Student: The target is a TIGR01244 family phosphatase from Parvularcula, or possibly one domain of it.

Target sequence: MDRPLNGRITVAGQISPDQLPAIKASGHNVLVDSRPDQEVGDDLQSERMRIAAEAAGLTFHYIPMTPGQMPEPSAVADFLAALQGGKVFAYCGGGPRAIVLASFAAAQEGKPIEEILDDARSAGIDLSPARQQLIERGASEG

Starting minibinder: PEDFENLSAKERSEEAKRLIKRDPEFFKRRSKADPAALRELLKKQGFTETQIDFIMLMLILLFFN

Structure prediction before any mutation:
Amino acid sequence: MDRPLNGRITVAGQISPDQLPAIKASGHNVLVDSRPDQEVGDDLQSERMRIAAEAAGLTFHYIPMTPGQMPEPSAVADFLAALQGGKVFAYCGGGPRAIVLASFAAAQEGKPIEEILDDARSAGIDLSPARQQLIERGASEG
Amino acid sequence: PEDFENLSAKERSEEAKRLIKRDPEFFKRRSKADPAALRELLKKQGFTETQIDFIMLMLILLFFN
């Protein structure tokens, strides 16, 4: 199930290539695939998702998030670059990794910590344990 | 291992994962059922707030796929 994180980002678990025209039609410009290729079969590999996304008129970024790993600075930078293309639809296996990555990107932009945590909670994840890490990455404390 | 507070964020994450690995089903069940109660249990066992934060964050990243 997809969920808005904020006005610029929708987050979701695994999607299929045939959903991409509807994702484009709903106003998204960019697809972010945060699910490592090692987790999926041939039909869901990032190259297959890239081809389908581009055919549907979405730009594509592959920004894999390994389970149990904090977002690397390069992954955050890539996510911020994806946001320059417009409204982002970001997915992983179940959705939480996309939420975490997007939240750290918001922190890098200097967004208020309470806004970041509220947005993550609305999307289904209590990120309060990450408060200090988000602040260290740039989130403002108001 | 070194004092947790002197570790980098990456090292703290690896240490938190090692602690979870000692009993992953216990942590998985409790974090899903009642994360506030898990936090309090870990405080009673002597874990610092920083250790608990990293444990809880790793549980999200490991088990909420």
């Amino acid at each position: 199930m997809d969920r808005p994180l904020n006005g610029r980002i929708t987050v979701a678990g695994q999607i299929s290539p045939d959903q991409l025209p509807a994702i484009k039609a709903s106003g998204h410009n960019v697809l972010v695939d945060s699910r490592p290729d090692q987790e999926v079969g041939d039909d869901l590999q990032s190259e297959r998702m890239r081809i389908a996304a581009e055919a549907a008129g979405l730009t594509f970024h592959y920004i894999p998030m390994t389970p149990g790993q904090m977002p690397e600075p390069s992954a955050v930078a890539d996510f911020l670059a994806a946001l320059q293309g417009g409204k982002v639809f970001a997915y992983c296996g179940g959705g939480p990794r996309a939420i975490v990555l997007a939240s750290f990107a918001a922190a890098q932009e200097g967004k208020p910590i309470e806004e970041i945590l509220d947005d993550a909670r609305s999307a289904g994840i209590d990120l309060s344990p990450a408060r200090q890490q988000l602040i260290e990455r740039g989130a403002s404390e108001g | 291992p070194e004092d947790f507070e002197n570790l980098s964020a990456k090292e703290r994450s690896e240490e938190a994962k090692r602690l979870i690995k000692r009993d992953p089903e216990f942590f998985k069940r409790r974090s899903k059922a009642d994360p506030a109660a898990l936090r309090e249990l870990l405080k009673k066992q002597g874990f610092t707030e920083t250790q608990i934060d990293f444990i809880m964050l790793m549980l999200i990243l490991l088990f909420f796929n």

Tutor: Every structure and every effect on binding here is a computed prediction, not a measurement.

Student: What happens in the first trial, R to V at position 12 of the binder?

Tutor: R12, in helix 1, only grazes the target's Q133. The mutation ranks worse than its parent, the starting design. Valine makes no stable target contact, and the binder's K17 lets go of the target's G68. Although the binder's F54 and L57 gain packing, the shifted fit seems less favorable.

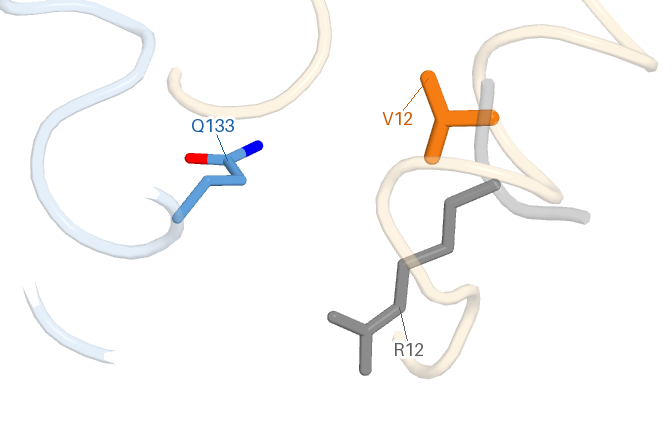
R to V at position 12 near the target's Q133, with the old side chain gray, the new one orange and target residues blue. In every panel, a dashed line is a polar contact in that particular model; the text counts only contacts that most of the models share.

Student: And L to Q at position 62?

Tutor: L62, in helix 4, rests against the target's G68. Predicted affinity is lower. Glutamine only brushes G68 and neighboring P67, so a nonpolar side chain probably covers this loop better.

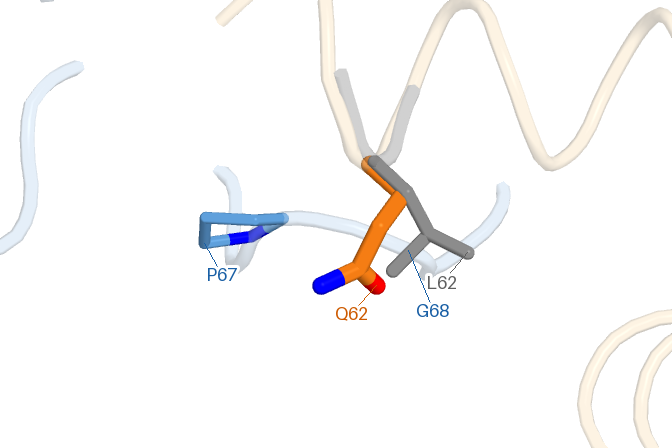
L to Q at position 62, with the target's P67 and G68.

Student: What about E to Y at position 14?

Tutor: E14 sits in helix 1 with no lasting target contact. The mutation is predicted to be harmful. Tyrosine finds no partner either, so the contacts leave this unexplained.

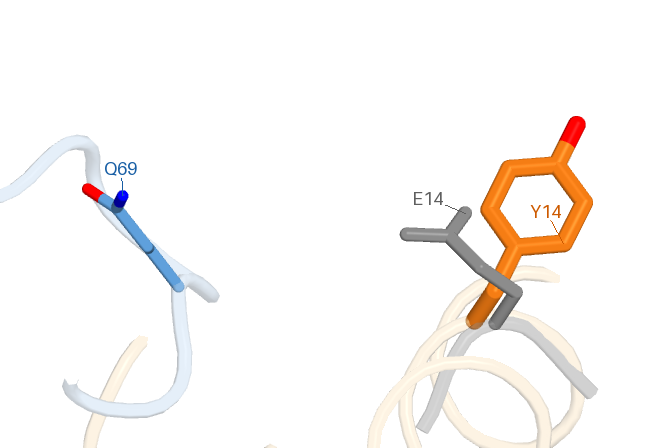
E to Y at position 14, with the target's Q69.

Student: Suppose we combine R to E at position 39 with F to V at position 64.

Tutor: R39, in helix 3, skims the target's P129, while F64, in the tail after helix 4, lies against the target's P96 and I125. This is a large predicted loss, with no reliable placement of the binder. The charge reversal, the smaller nonpolar side chain or both could be responsible.

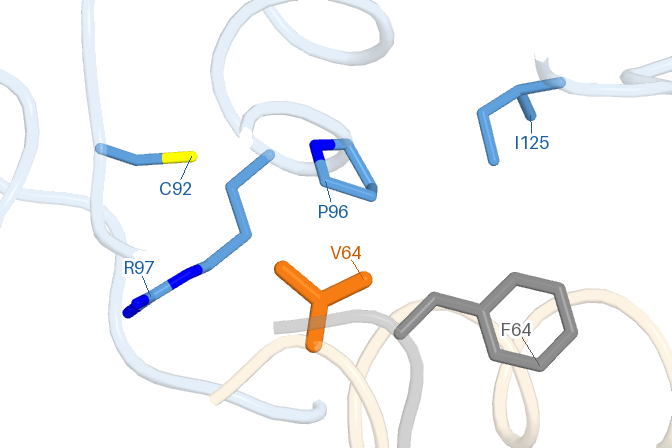
F to V at position 64, laid onto the parent's pose, with the target's C92, P96, R97 and I125.

Student: How about S to N at position 13 with M to Q at position 56?

Tutor: S13, in helix 1, hardly reaches the target's M70, and M56, in helix 4, leans on the target's P129. The pair ranks better and becomes the parent. N13 packs against M70 and hydrogen bonds to the target's Q133, while Q56 keeps the P129 contact and the binder's M58 leaves M70. Asparagine's longer reach may help, but this trial cannot divide the credit.

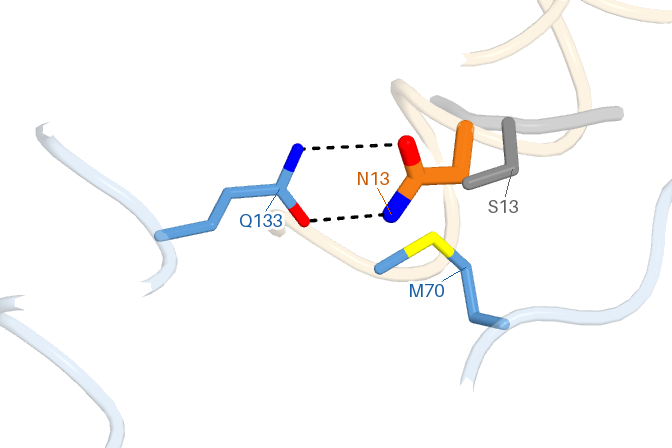
S to N at position 13, with the target's M70 and Q133.

Student: What does K to R at position 44 do?

Tutor: K44, in helix 3, has no consistent contact with the target. The swap is predicted to be harmless but no help, so the parent stays. Arginine keeps the charge and likewise remains off the interface.

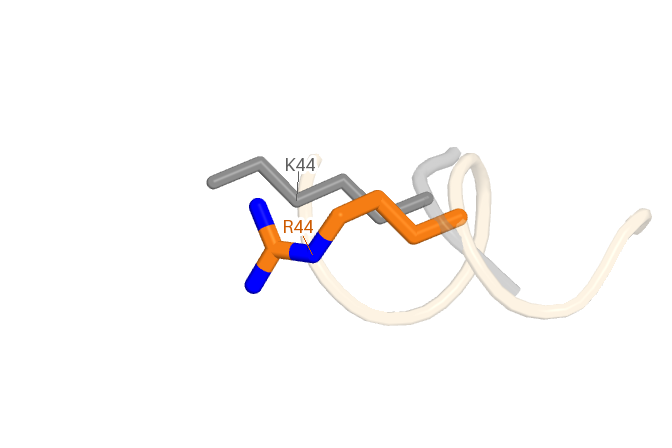
K to R at position 44, with no target residue close enough to draw.

Student: And L to R at position 62 with F to M at position 64?

Tutor: L62 covers the target's G68, and F64 meets its P96 and I125. Together the mutations lower predicted affinity. M64 keeps both partners, but R62 only grazes P67 and G68, and the binder's K17 loses G68. That echoes the glutamine at 62, though methionine may share the blame.

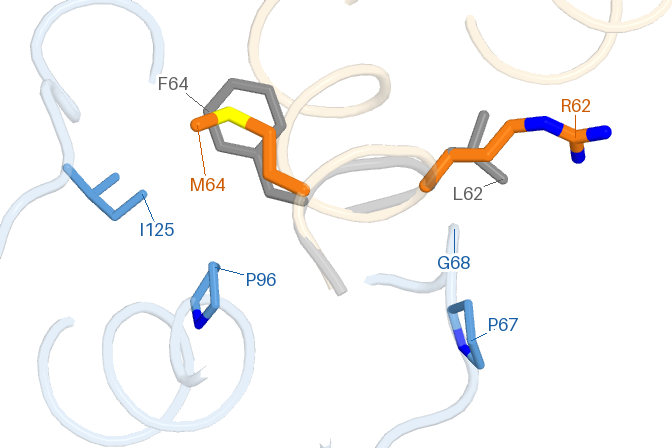
L to R at position 62 and F to M at position 64, with the target's P67, G68, P96 and I125.

Student: What about K to R at position 17 with M to K at position 58?

Tutor: Both touch the target's G68: K17 from helix 1, with a hydrogen bond to its backbone, and M58 from helix 4. The variant ranks far worse. R17 loses steady contact, K58 takes over the backbone bond, and the binder's N13 no longer bonds to the target's Q133. Relocating the lysine may disturb the fit, but neither mutation is tested alone.

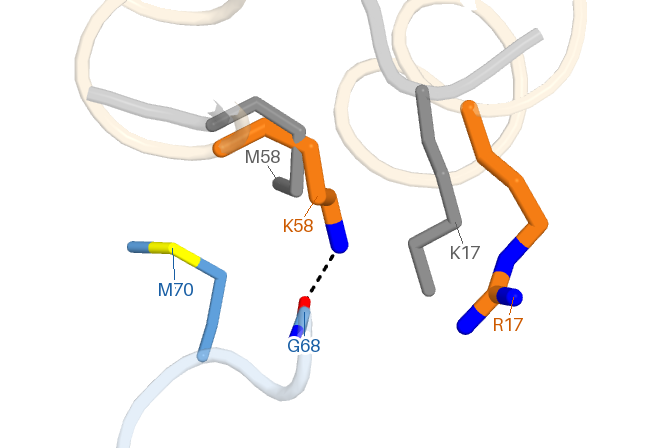
K to R at position 17 and M to K at position 58, with the target's G68 and M70.

Student: How does L to M at position 57 fare?

Tutor: L57, in helix 4, nestles against the target's M70 and A130. The result is a predicted loss. Methionine keeps those and also reaches the target's V100, L127 and P129, so touching more does not guarantee a better rank. Branched, less flexible leucine may simply fit this nonpolar patch better.

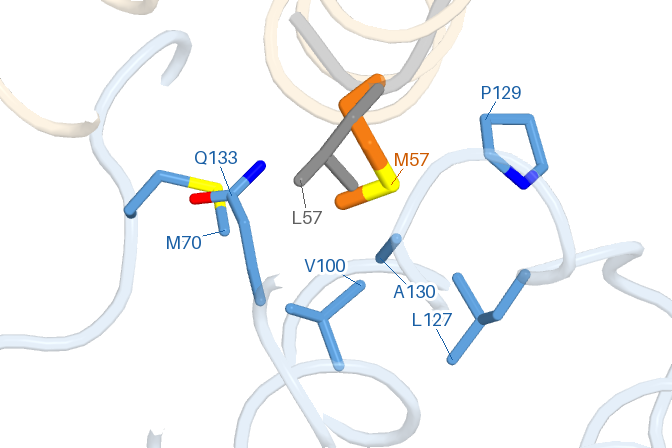
L to M at position 57, with the target's M70, V100, L127, P129, A130 and Q133.

Student: And N to D at position 65?

Tutor: N65 ends the binder and makes a backbone-to-backbone hydrogen bond with the target's G94. Predicted affinity is about the same, and the parent is kept. Aspartate bonds to the G94 backbone, touches G93 and forms a salt bridge with the target's R97, but also approaches the target's negatively charged E39. Attraction and repulsion may cancel.

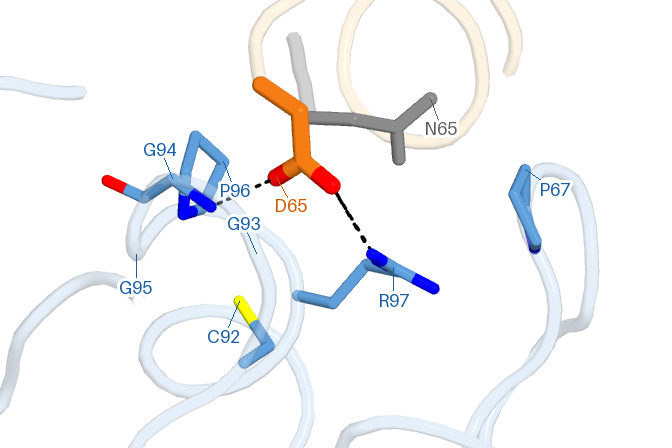
N to D at position 65, with the target's P67 and its stretch from C92 to R97.

Student: What if D to E at position 53 comes with N to T at position 65?

Tutor: D53, in helix 4, packs against the target's P129, and N65 holds the G94 backbone. The pair is predicted to be very harmful. T65 bonds through its backbone to the target's G93, G94 and R97, but E53 nearly loses P129, and the binder's F64 leaves the target's I125. The lost packing may outweigh the new bonds, though either mutation could be the cause.

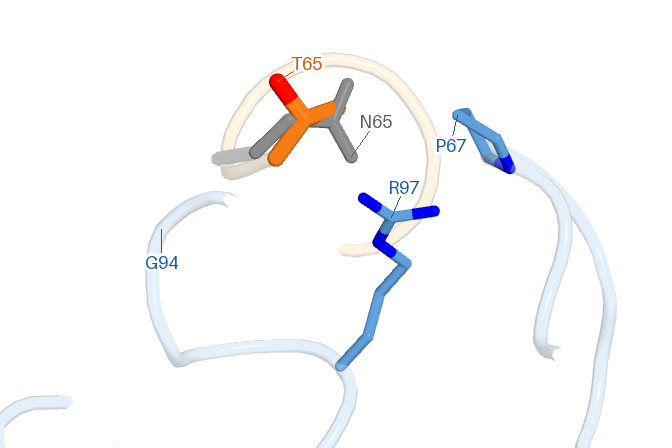
N to T at position 65, with the target's P67, G94 and R97.

Student: What about K to L at position 21?

Tutor: K21, in helix 1, makes no stable target contact. The mutation brings a predicted gain and joins the parent. Leucine makes none either, so the contacts offer no explanation. It might stabilize the binder's own fold, but that is a guess.

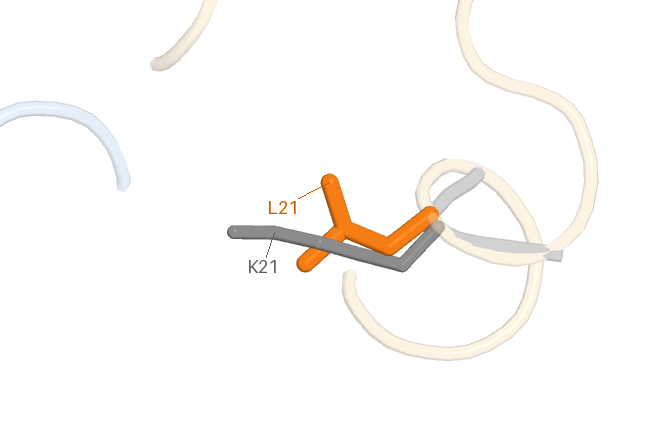
K to L at position 21, with no target residue close enough to draw.

Student: What does N to D at position 65 do in this parent?

Tutor: Here N65 packs against the target's R97 and hydrogen bonds to it. The rank is again essentially unchanged, so asparagine stays. D65 bonds to the target's G94 backbone instead, apparently an even trade.

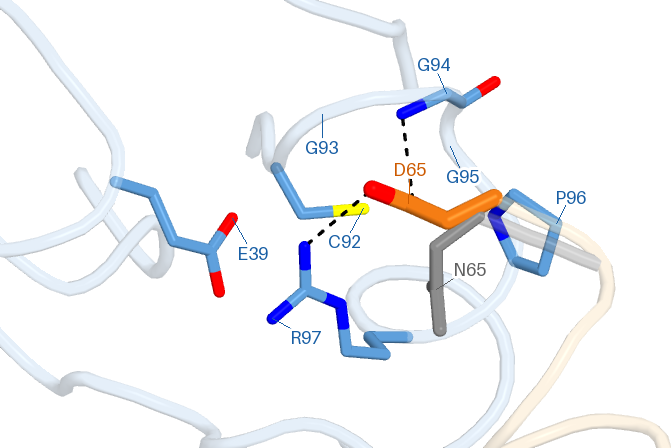
N to D at position 65, with the target's E39 and its stretch from C92 to R97.

Student: And A to T at position 9?

Tutor: A9, in helix 1, scarcely meets the target's E136. The mutation is predicted to be helpful and is carried forward. Threonine packs against the target's Q133 and E136 and hydrogen bonds to E136. Its extra bulk and hydroxyl seem to suit this polar face of the target's helix.

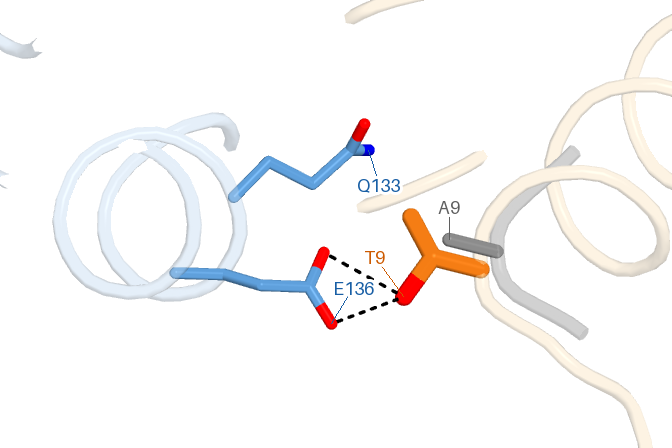
A to T at position 9, with the target's Q133 and E136.

Student: How about K to M at position 17 with F to I at position 54?

Tutor: K17 bonds to the target's G68 backbone, and F54, in helix 4, lies against the target's Q133. Predicted affinity is much lower. M17 still touches G68 but has no amino group for the bond, I54 only brushes M70 and Q133, and the binder's T9 loses Q133 and E136. Either mutation could have loosened the fit.

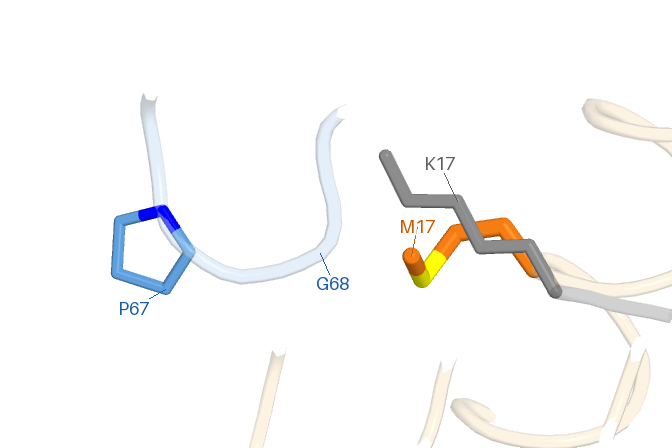
K to M at position 17, with the target's P67 and G68.

Student: What happens with D to N at position 53?

Tutor: D53 rests on the target's P129. This mutation is predicted to be neutral and is not kept. Asparagine preserves the contact, suggesting that size matters more than charge here.

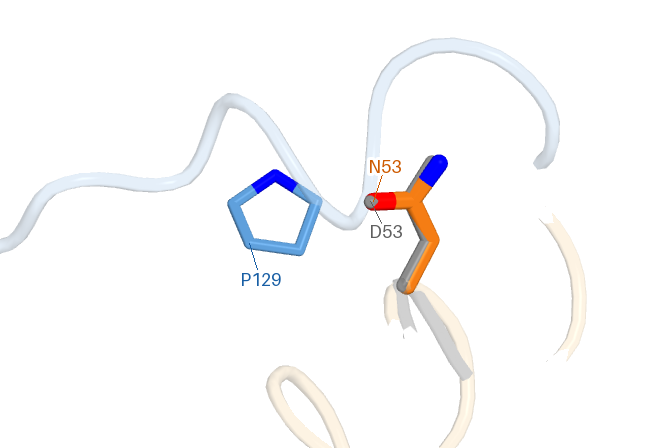
D to N at position 53, with the target's P129.

Student: And N to S at position 13?

Tutor: N13 packs against the target's M70 and bonds to its Q133. Restoring serine ranks far worse. S13 hardly reaches M70, and the binder's T9 abandons E136 and bonds to Q133 instead. This isolates asparagine's value in the present parent, where it probably bridges M70 and Q133 and helps position T9.

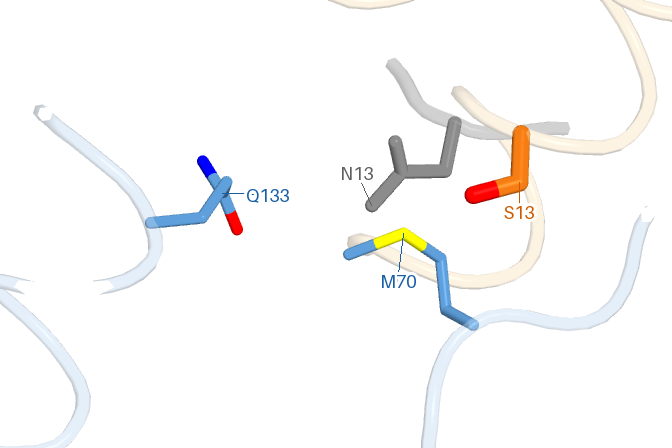
N to S at position 13, with the target's M70 and Q133.

Student: What about F to M at position 54?

Tutor: F54 sets its ring against the target's Q133. The predicted loss is large. Methionine still touches Q133, so the contacts alone do not explain it. A broad, rigid ring may support this site in a way that neither methionine nor isoleucine can.

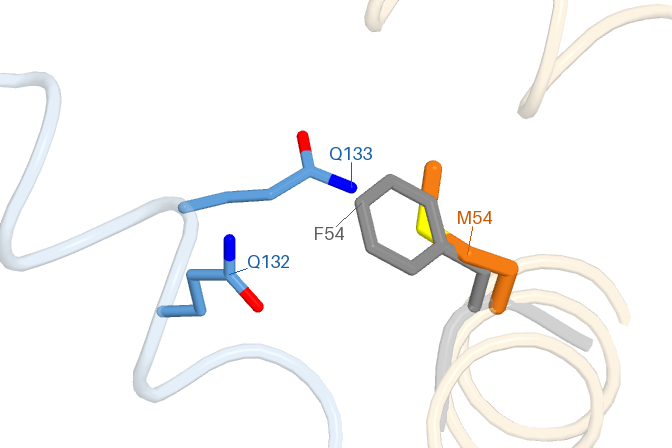
F to M at position 54, with the target's Q132 and Q133.

Student: Which design comes out best overall?

Tutor: The one with A to T at position 9, S to N at position 13, K to L at position 21 and M to Q at position 56. It ranks far better than the start, and its interface is predicted with confidence.

Final sequence: PEDFENLSTKERNEEAKRLILRDPEFFKRRSKADPAALRELLKKQGFTETQIDFIQLMLILLFFN

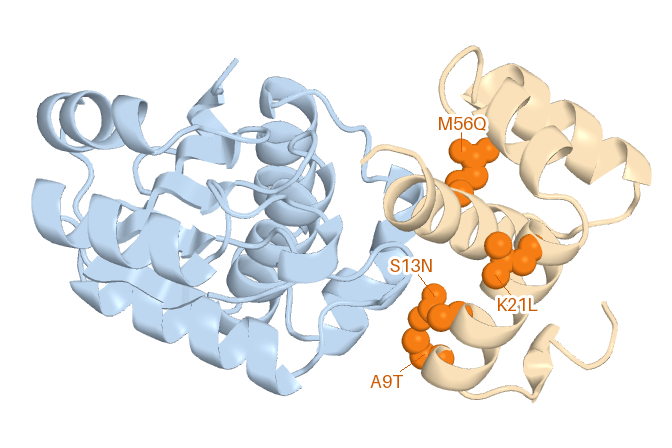
The final complex, with the target pale blue, the binder pale orange and side chains that differ from the start as orange spheres.

Student: So what does this target want from a binder?

Tutor: The predictions favor a largely nonpolar helix 4 and tail. The binder's L57, M58, I60, L61, L62 and F64 cover the target's G68, M70, P96, V100, I125 and A130, with leucine preferred at 57 and 62. An aromatic F54 is favored against the target's Q133.

From helix 1, they favor polar side chains with the reach to hydrogen bond: T9 to the target's E136, N13 to Q133 and probably K17 to the G68 backbone, although K17 only ever changes alongside another residue. Positions 53 and 65 accept either aspartate or asparagine. L21 is favored for unclear reasons, and Q56 is never tested alone.

The predictions argue against shrinking N13, removing the ring at 54, putting a polar side chain at 62, and making even the mild swap to methionine at 57. They also caution against treating residues like R12 and E14 as free to change just because they have little or no contact with the target.